# A minibinder against GDP-mannose 4,6-dehydratase

The target, GDP-mannose 4,6-dehydratase from Betaproteobacteria (possibly just one domain of it): MTILVTGSAGFIGSCFVRQHFETSTEPVVSLDALTYAGHLSTLLPVMKNPAHTFVHANIGDTQVVADILATHKPRAIVNFAAESHVDRSI

The starting 87-residue minibinder: DDAIILIFFDQVRLKDGRLRSGVHAFREDKGKAFELIGNPGMPPLTPKELLEVYRKIMEELAKDAEDPAAIVAKNVSKAANLLKALQ

The site centred on target strand residues Ala76 to Ala81. The binder's first strand paired with this stretch through backbone hydrogen bonds, while its second helix lay against target Ile59, Gly60, Thr62, Val65 and Leu69. All structures were computed, and every effect reflects a model's assessment of the interface rather than a measurement. Each mutant was built on and compared with the reference, the best design up to that point.

## The second helix and the paired strand

The way I read the prediction, Ala70→Leu with Leu82→Ile was a large loss for binding. Binder Leu82 had rested on target Ile59 and Ile77, while Ala70 had no steady contact. The mutant could not be placed reliably on the target, leaving the culprit unclear.

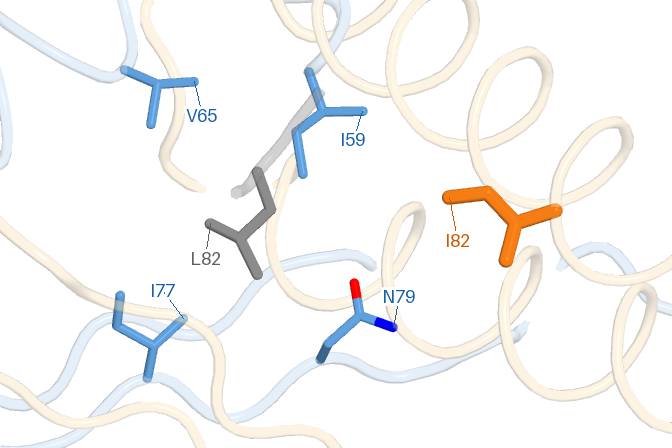
Leu82→Ile laid onto the earlier pose near target Ile59 and Ile77, with the old side chain gray, the new one orange and target residues blue. Each close-up shows one of several predicted models, with close polar atoms joined by dashes; a bond that most other predictions lack is treated as absent in the text.

The complex bearing Phe9→Tyr and Lys78→Gln was predicted to be tighter than with the reference. Binder Tyr9 kept the packing against target Ile12 and Phe80, though it lost a backbone bond to Ala81. Binder Lys78 had touched target Ile59 and bonded to the Phe80 backbone; Gln78 left Ile59, kept that bond, added bonds to Asn79 and the Ala82 backbone, and touched Ala81. An amide both donates and accepts hydrogen bonds, which may have suited this polar edge, although neither substitution was tested alone. This mutant became the reference.

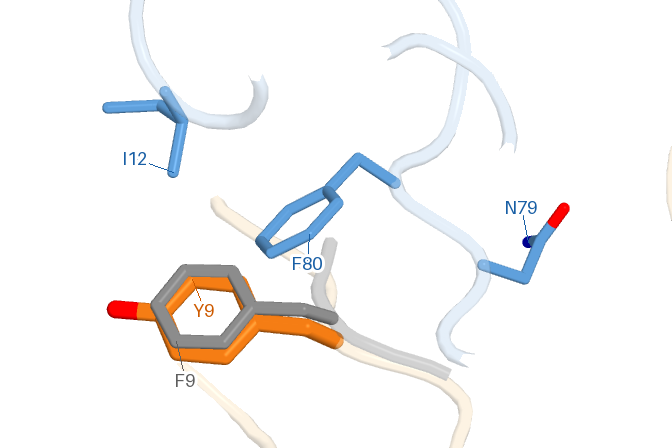
Phe9→Tyr beside target Ile12, Asn79 and Phe80.

For Arg13→Lys, Gln78→Ser and Leu82→Ile, the model expected binding to hold. Binder Lys13 only grazed target Ile90, where arginine had packed, and the short Ser78 lost the glutamine's hydrogen bonds. Binder Ile82 preserved the contacts with target Ile59, Ile77 and Asn79. The glutamine's bonds therefore seemed dispensable, unless another change compensated. The reference stayed.

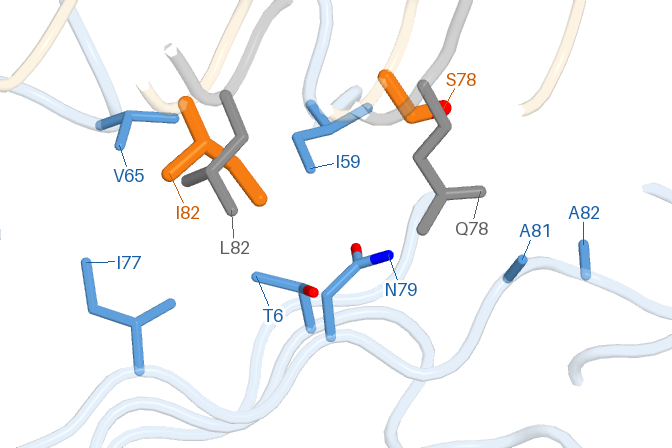
Leu82→Ile and Gln78→Ser near target Ile59, Ile77, Asn79 and Ala81.

As I see it, Ile7→Tyr with Ala85→Lys was a severe predicted loss, and no dependable pose emerged. Binder Ile7 had paired with target Ile77 and Asn79 and leaned on Val78, while Ala85 had sat against Thr62 and Val65. A long, charged lysine might have fitted that helical contact badly, but the tyrosine ring could also have been responsible.

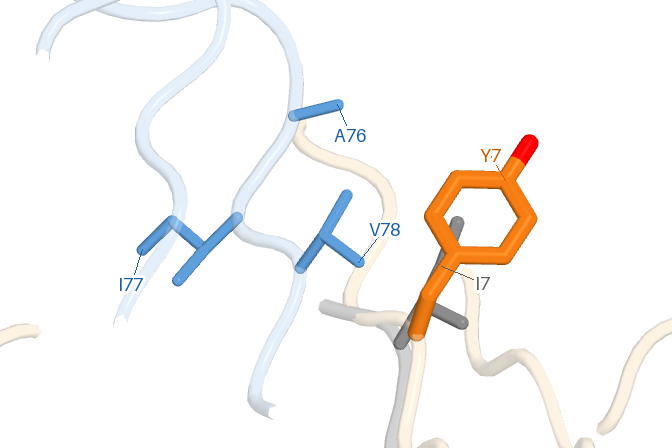
Ile7→Tyr beside target Ala76, Ile77 and Val78.

## Behind the interface and along its rim

With Phe34→Ser and Tyr54→Arg, the modelled complex was likely far looser than with the reference. Neither binder residue, in the third strand and first helix respectively, had steadily touched the target, yet the mutant found no convincing placement. Losing aromatic side chains may have disturbed the binder's own fold.

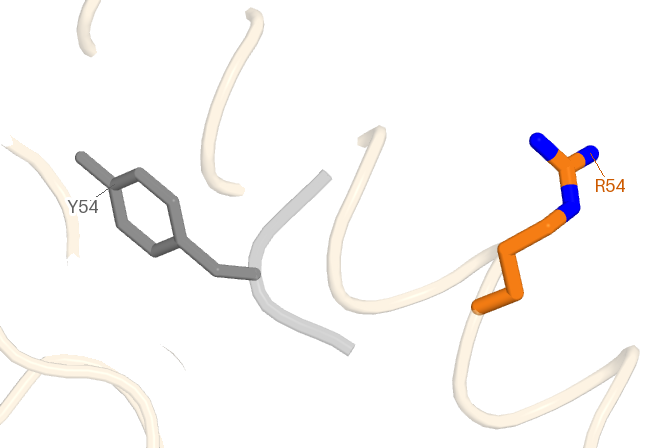
Tyr54→Arg laid onto the earlier pose, with no target residue close enough to draw.

The model expected binding to stay level with Arg13→Ala and Asn81→Ser. Binder Ala13 gave up target Ile90 and just brushed Ser84, while Ser81 traded packing on Gly60 for glancing contacts in the same area. Both positions apparently tolerated smaller side chains. The reference was unchanged.

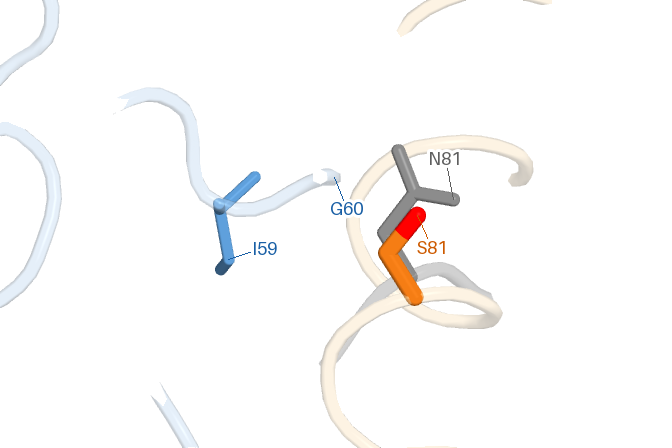
Asn81→Ser beside target Ile59 and Gly60.

To my eye, Glu28→Tyr with Leu82→Ile was a predicted gain. Binder position 28, in the second strand, made no steady contact before or after, and Ile82 met the same target Ile59, Ile77 and Asn79 as leucine had. Binder Ile4 picked up target Pro74 and Arg75, while Lys84 and Ala85 lost Thr62. These shifts did not clearly explain the gain, but the mutant became the reference. Since isoleucine had now been accommodated twice, Ala70→Leu looked the likelier cause of the first mutant's loss.

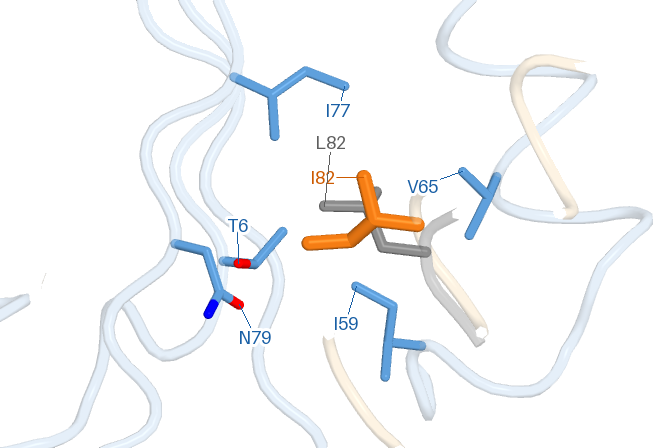
Leu82→Ile among target Ile59, Val65, Ile77 and Asn79.

The complex carrying Phe34→Ser and Ala73→Glu was predicted to be no different from the reference, which was retained. Neither binder position steadily touched the target in either form. Tolerance of Ser34 here pointed to Tyr54→Arg as the more probable source of the earlier trouble.

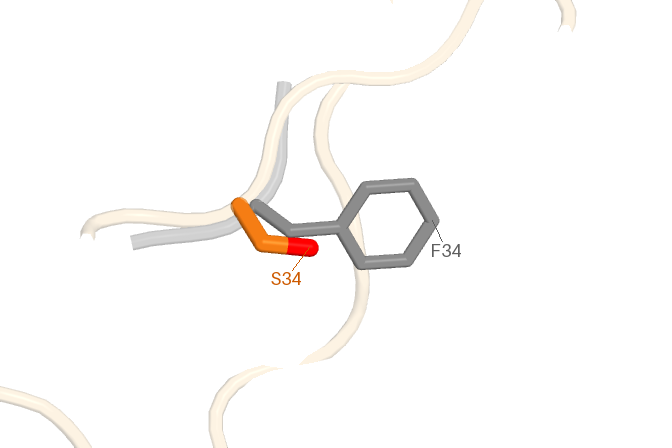
Phe34→Ser, with no target residue near enough to draw.

## The helix tip and the strand beside it

For Arg13→Asp with Leu86→Asp, the model expected binding to fall sharply. Binder Arg13, which now lay against target Val86, gave way to an aspartate that only skimmed Ser84 to Val86. Binder Leu86 had covered target Leu69 and Ile77, whereas Asp86 scarcely reached Leu69. Position 13 had already tolerated lysine and alanine, so I suspected mainly the carboxylate placed against a hydrophobic patch.

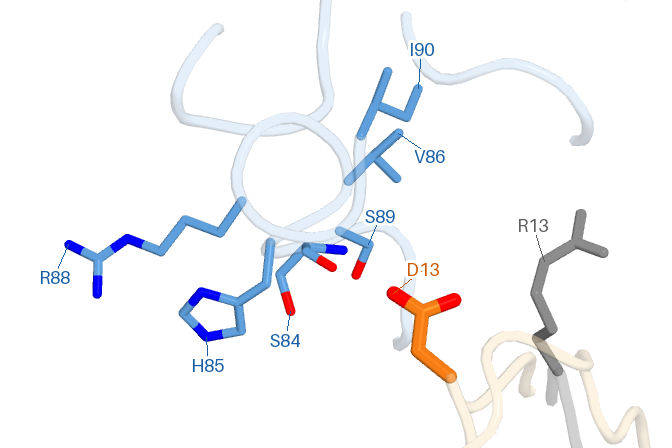
Arg13→Asp near target Ser84, His85 and Val86.

I read Leu6→Arg with Asn75→Glu as a heavy loss for predicted binding. Binder Leu6 had packed against target Ile77, and Asn75 against Ala81; the mutant had no trustworthy pose. Arginine may have buried a charge beside Ile77, or glutamate may have been repelled by nearby target Glu83.

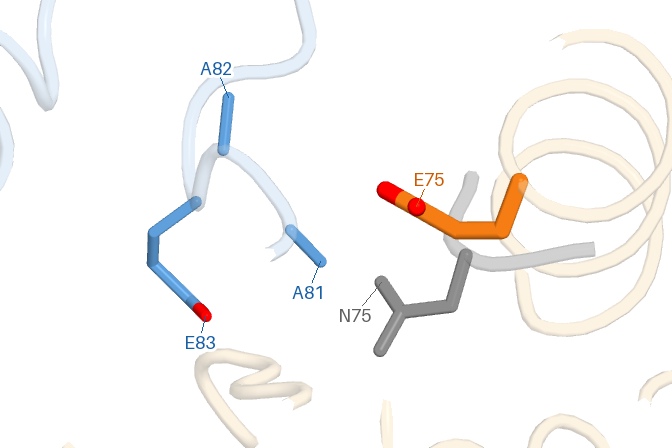
Asn75→Glu near target Ala81, Ala82 and Glu83.

With Asn81→Lys and Leu86→Glu, the computed complex was likely looser than the reference. Binder Lys81 kept the asparagine's contacts with target Ile59 and Gly60, while Glu86 held Leu69 but lost Ile77. This again suggested that an acid was a poor replacement for leucine at 86, though the lysine could have contributed.

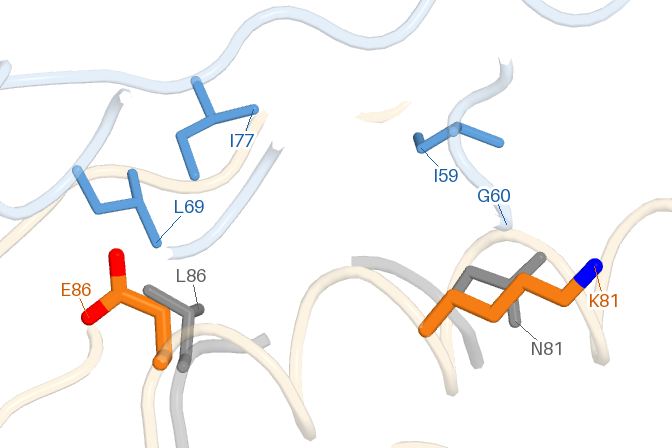
Asn81→Lys and Leu86→Glu with target Ile59, Gly60, Leu69 and Ile77.

The model expected binding to fall with Leu6→Tyr and Phe8→Leu. Binder positions 6 and 8 still met target Ile77 and Asn79 respectively, but Ile4 lost target Pro74, and Asn81 ceded Ile59 to Gln78. Exchanging aliphatic and aromatic shapes may have shifted the fit between strand and helix.

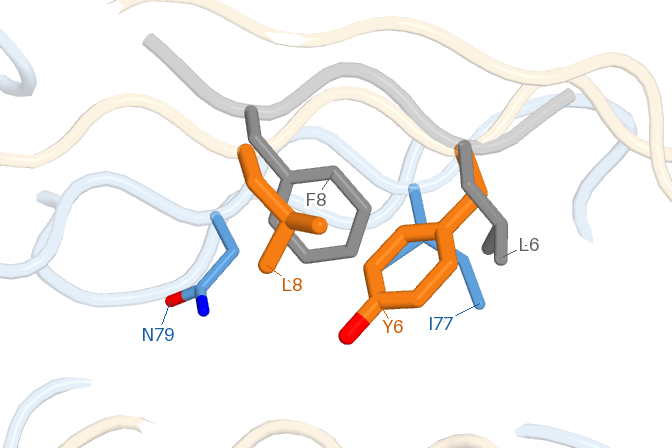
Leu6→Tyr and Phe8→Leu against target Ile77 and Asn79.

In my reading, Ile82→Gln with Leu86→Lys was a major predicted loss, with no reliable placement on the target. Together, binder Ile82 and Leu86 had covered target Ile59, Leu69 and Ile77. Polar replacements presumably paid the cost of shedding water without restoring that hydrophobic packing.

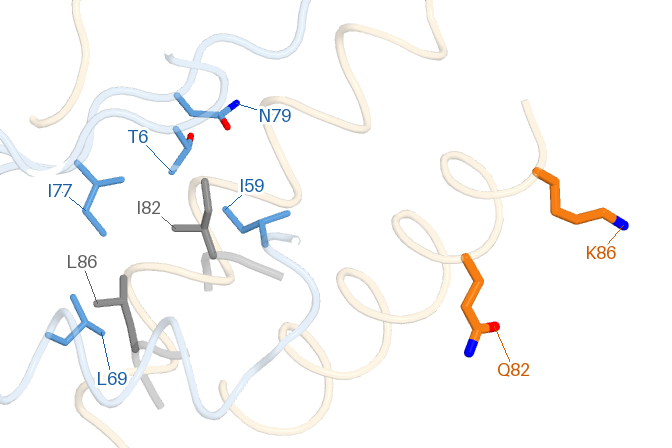
Ile82→Gln and Leu86→Lys laid onto the earlier pose near target Ile59, Leu69 and Ile77.

## The middle of the helix and the ends of the strand

The complex bearing Lys74→Asn, Gln78→Phe and Asn81→Ile was predicted to be looser than the reference. Binder position 74 swapped a faint contact with target Glu83 for one with Val86. Position 78 moved from target Ala81 to Ile59, position 81 exchanged Ile59 for Thr62, and binder Asn75 lost Ala81. The added hydrophobic bulk seemed to rearrange the helix contacts without improving them.

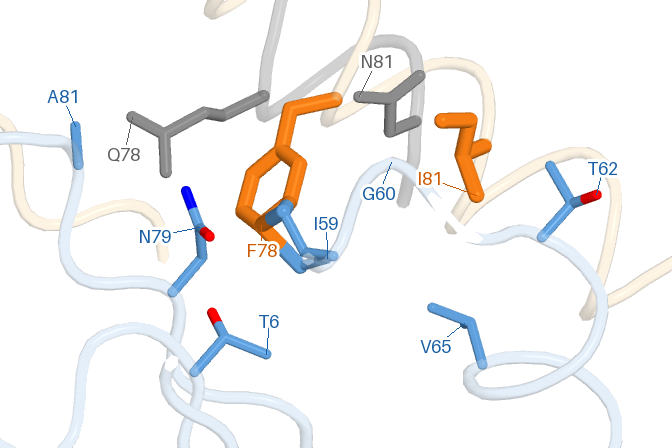
Gln78→Phe and Asn81→Ile near target Ile59, Gly60, Thr62 and Ala81.

For Arg13→Lys, Leu19→Val and Ala85→Met, the model expected binding to drop steeply. Binder Lys13 lost target Val86, position 19 stayed off the interface, and Met85 touched Val65 as alanine had. The contacts did not account for so large a loss. Both mutants with a longer residue at 85 had now fared badly, suggesting limited room, although an effect of Val19 on the fold remained possible.

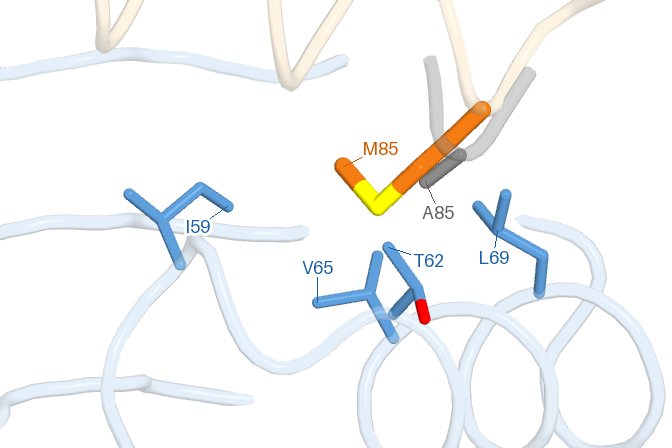
Ala85→Met facing target Thr62, Val65 and Leu69.

The way I see it, Arg13→Lys, Asn39→Leu and Lys74→Ala amounted to a predicted non-event. Binder Lys13 again lost target Val86, loop position 39 made no steady contact, and Ala74 grazed Ala82 instead of Glu83. Binder Asn75 gained a bond to the target Ala82 backbone, with no net benefit. The reference stood, and Lys13 looked unlikely to have caused the preceding loss.

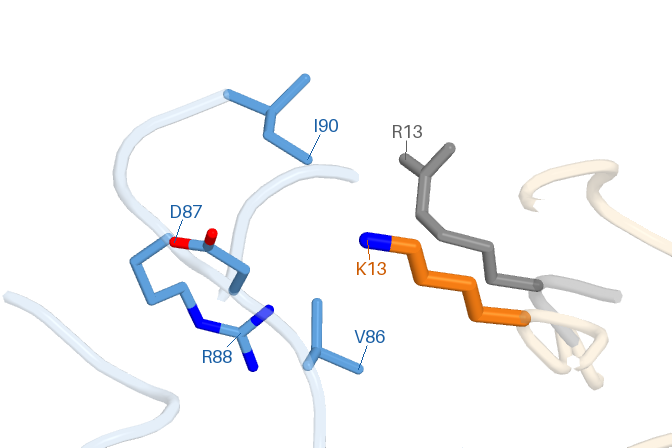
Arg13→Lys near target Val86, Asp87 and Ile90.

With Ile4→Met, Gln11→Lys and Leu19→Lys, the modelled complex was likely about as tight as the reference, which remained in place. Binder Met4 kept target Ala76 and Ile77 but released Pro74 and Arg75. Binder Lys11 had only a faint hold on target Ile12, where glutamine had packed, and Lys19 stayed clear of the interface. The lost contacts appeared peripheral.

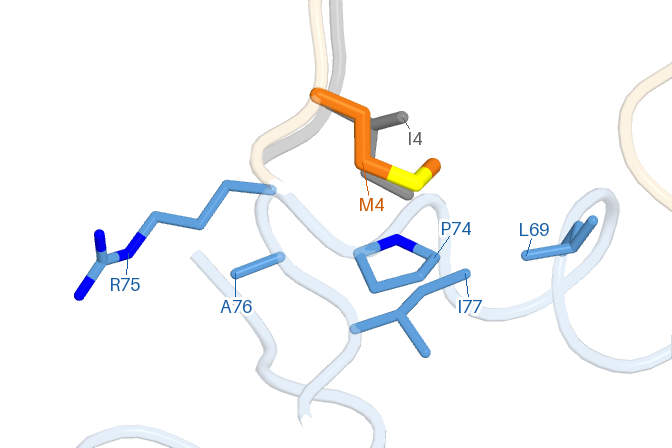
Ile4→Met beside target Pro74, Arg75, Ala76 and Ile77.

For Ile7→Arg, Arg13→Tyr and Asn75→Tyr, the model expected binding to rise. Binder Arg7 preserved the pairing with target Ile77 and Asn79, and its long aliphatic stem could plausibly stand in for isoleucine against Val78. Binder Tyr13 left target Val86 to pack on Glu83 and make a backbone hydrogen bond with it. Binder Tyr75 extended the packing from target Ala81 to Ala82 and bonded to the backbones of Ala82 and Glu83. Meanwhile, binder Tyr9 moved from target Ile12 to Val78. The tyrosines may have anchored the target loop, though no substitution was isolated. This mutant became the reference.

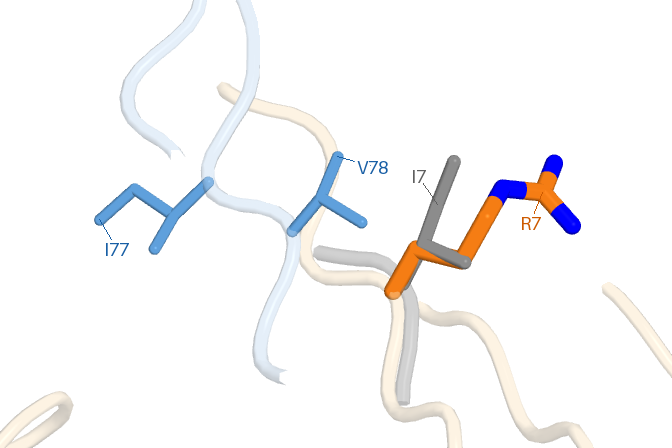
Ile7→Arg beside target Ile77 and Val78.

## The interface as a whole

That mutant was the best overall, with a confidently modelled interface and far better predicted binding than the start. It carried Ile7→Arg, Phe9→Tyr, Arg13→Tyr, Glu28→Tyr, Asn75→Tyr, Lys78→Gln and Leu82→Ile.

Its sequence: DDAIILRFYDQVYLKDGRLRSGVHAFRYDKGKAFELIGNPGMPPLTPKELLEVYRKIMEELAKDAEDPAAIVAKYVSQAANILKALQ

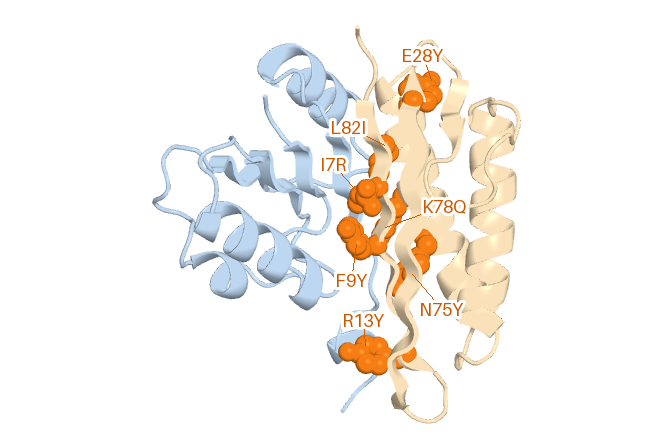
The whole final complex, with the target pale blue, the binder pale orange and side chains differing from the start as orange spheres.

The predictions favored a binder strand whose positions 5, 7, 9 and 11 paired with the target backbone from Arg75 to Ala81, with leucine at 6, phenylalanine at 8 and an aromatic at 9. On the helix, they favored aliphatic residues at 82 and 86 over target Ile59, Leu69 and Ile77, and a small alanine at 85 against Val65. Tyrosines at binder 13 and 75, offering both packing and hydrogen bonds, appeared to suit the target's Ala82–Glu83 loop.

Binder positions 4, 34 and 74 accepted the alternatives tried, and 78 and 81 tolerated small polar residues. The changes to avoid, all inferred from combined substitutions, were charged or polar residues at 82 and 86, arginine or tyrosine at 6, longer side chains at 85, hydrophobic bulk at 78 and 81 together, and probably disturbance of Tyr54 or Ala70 behind the interface.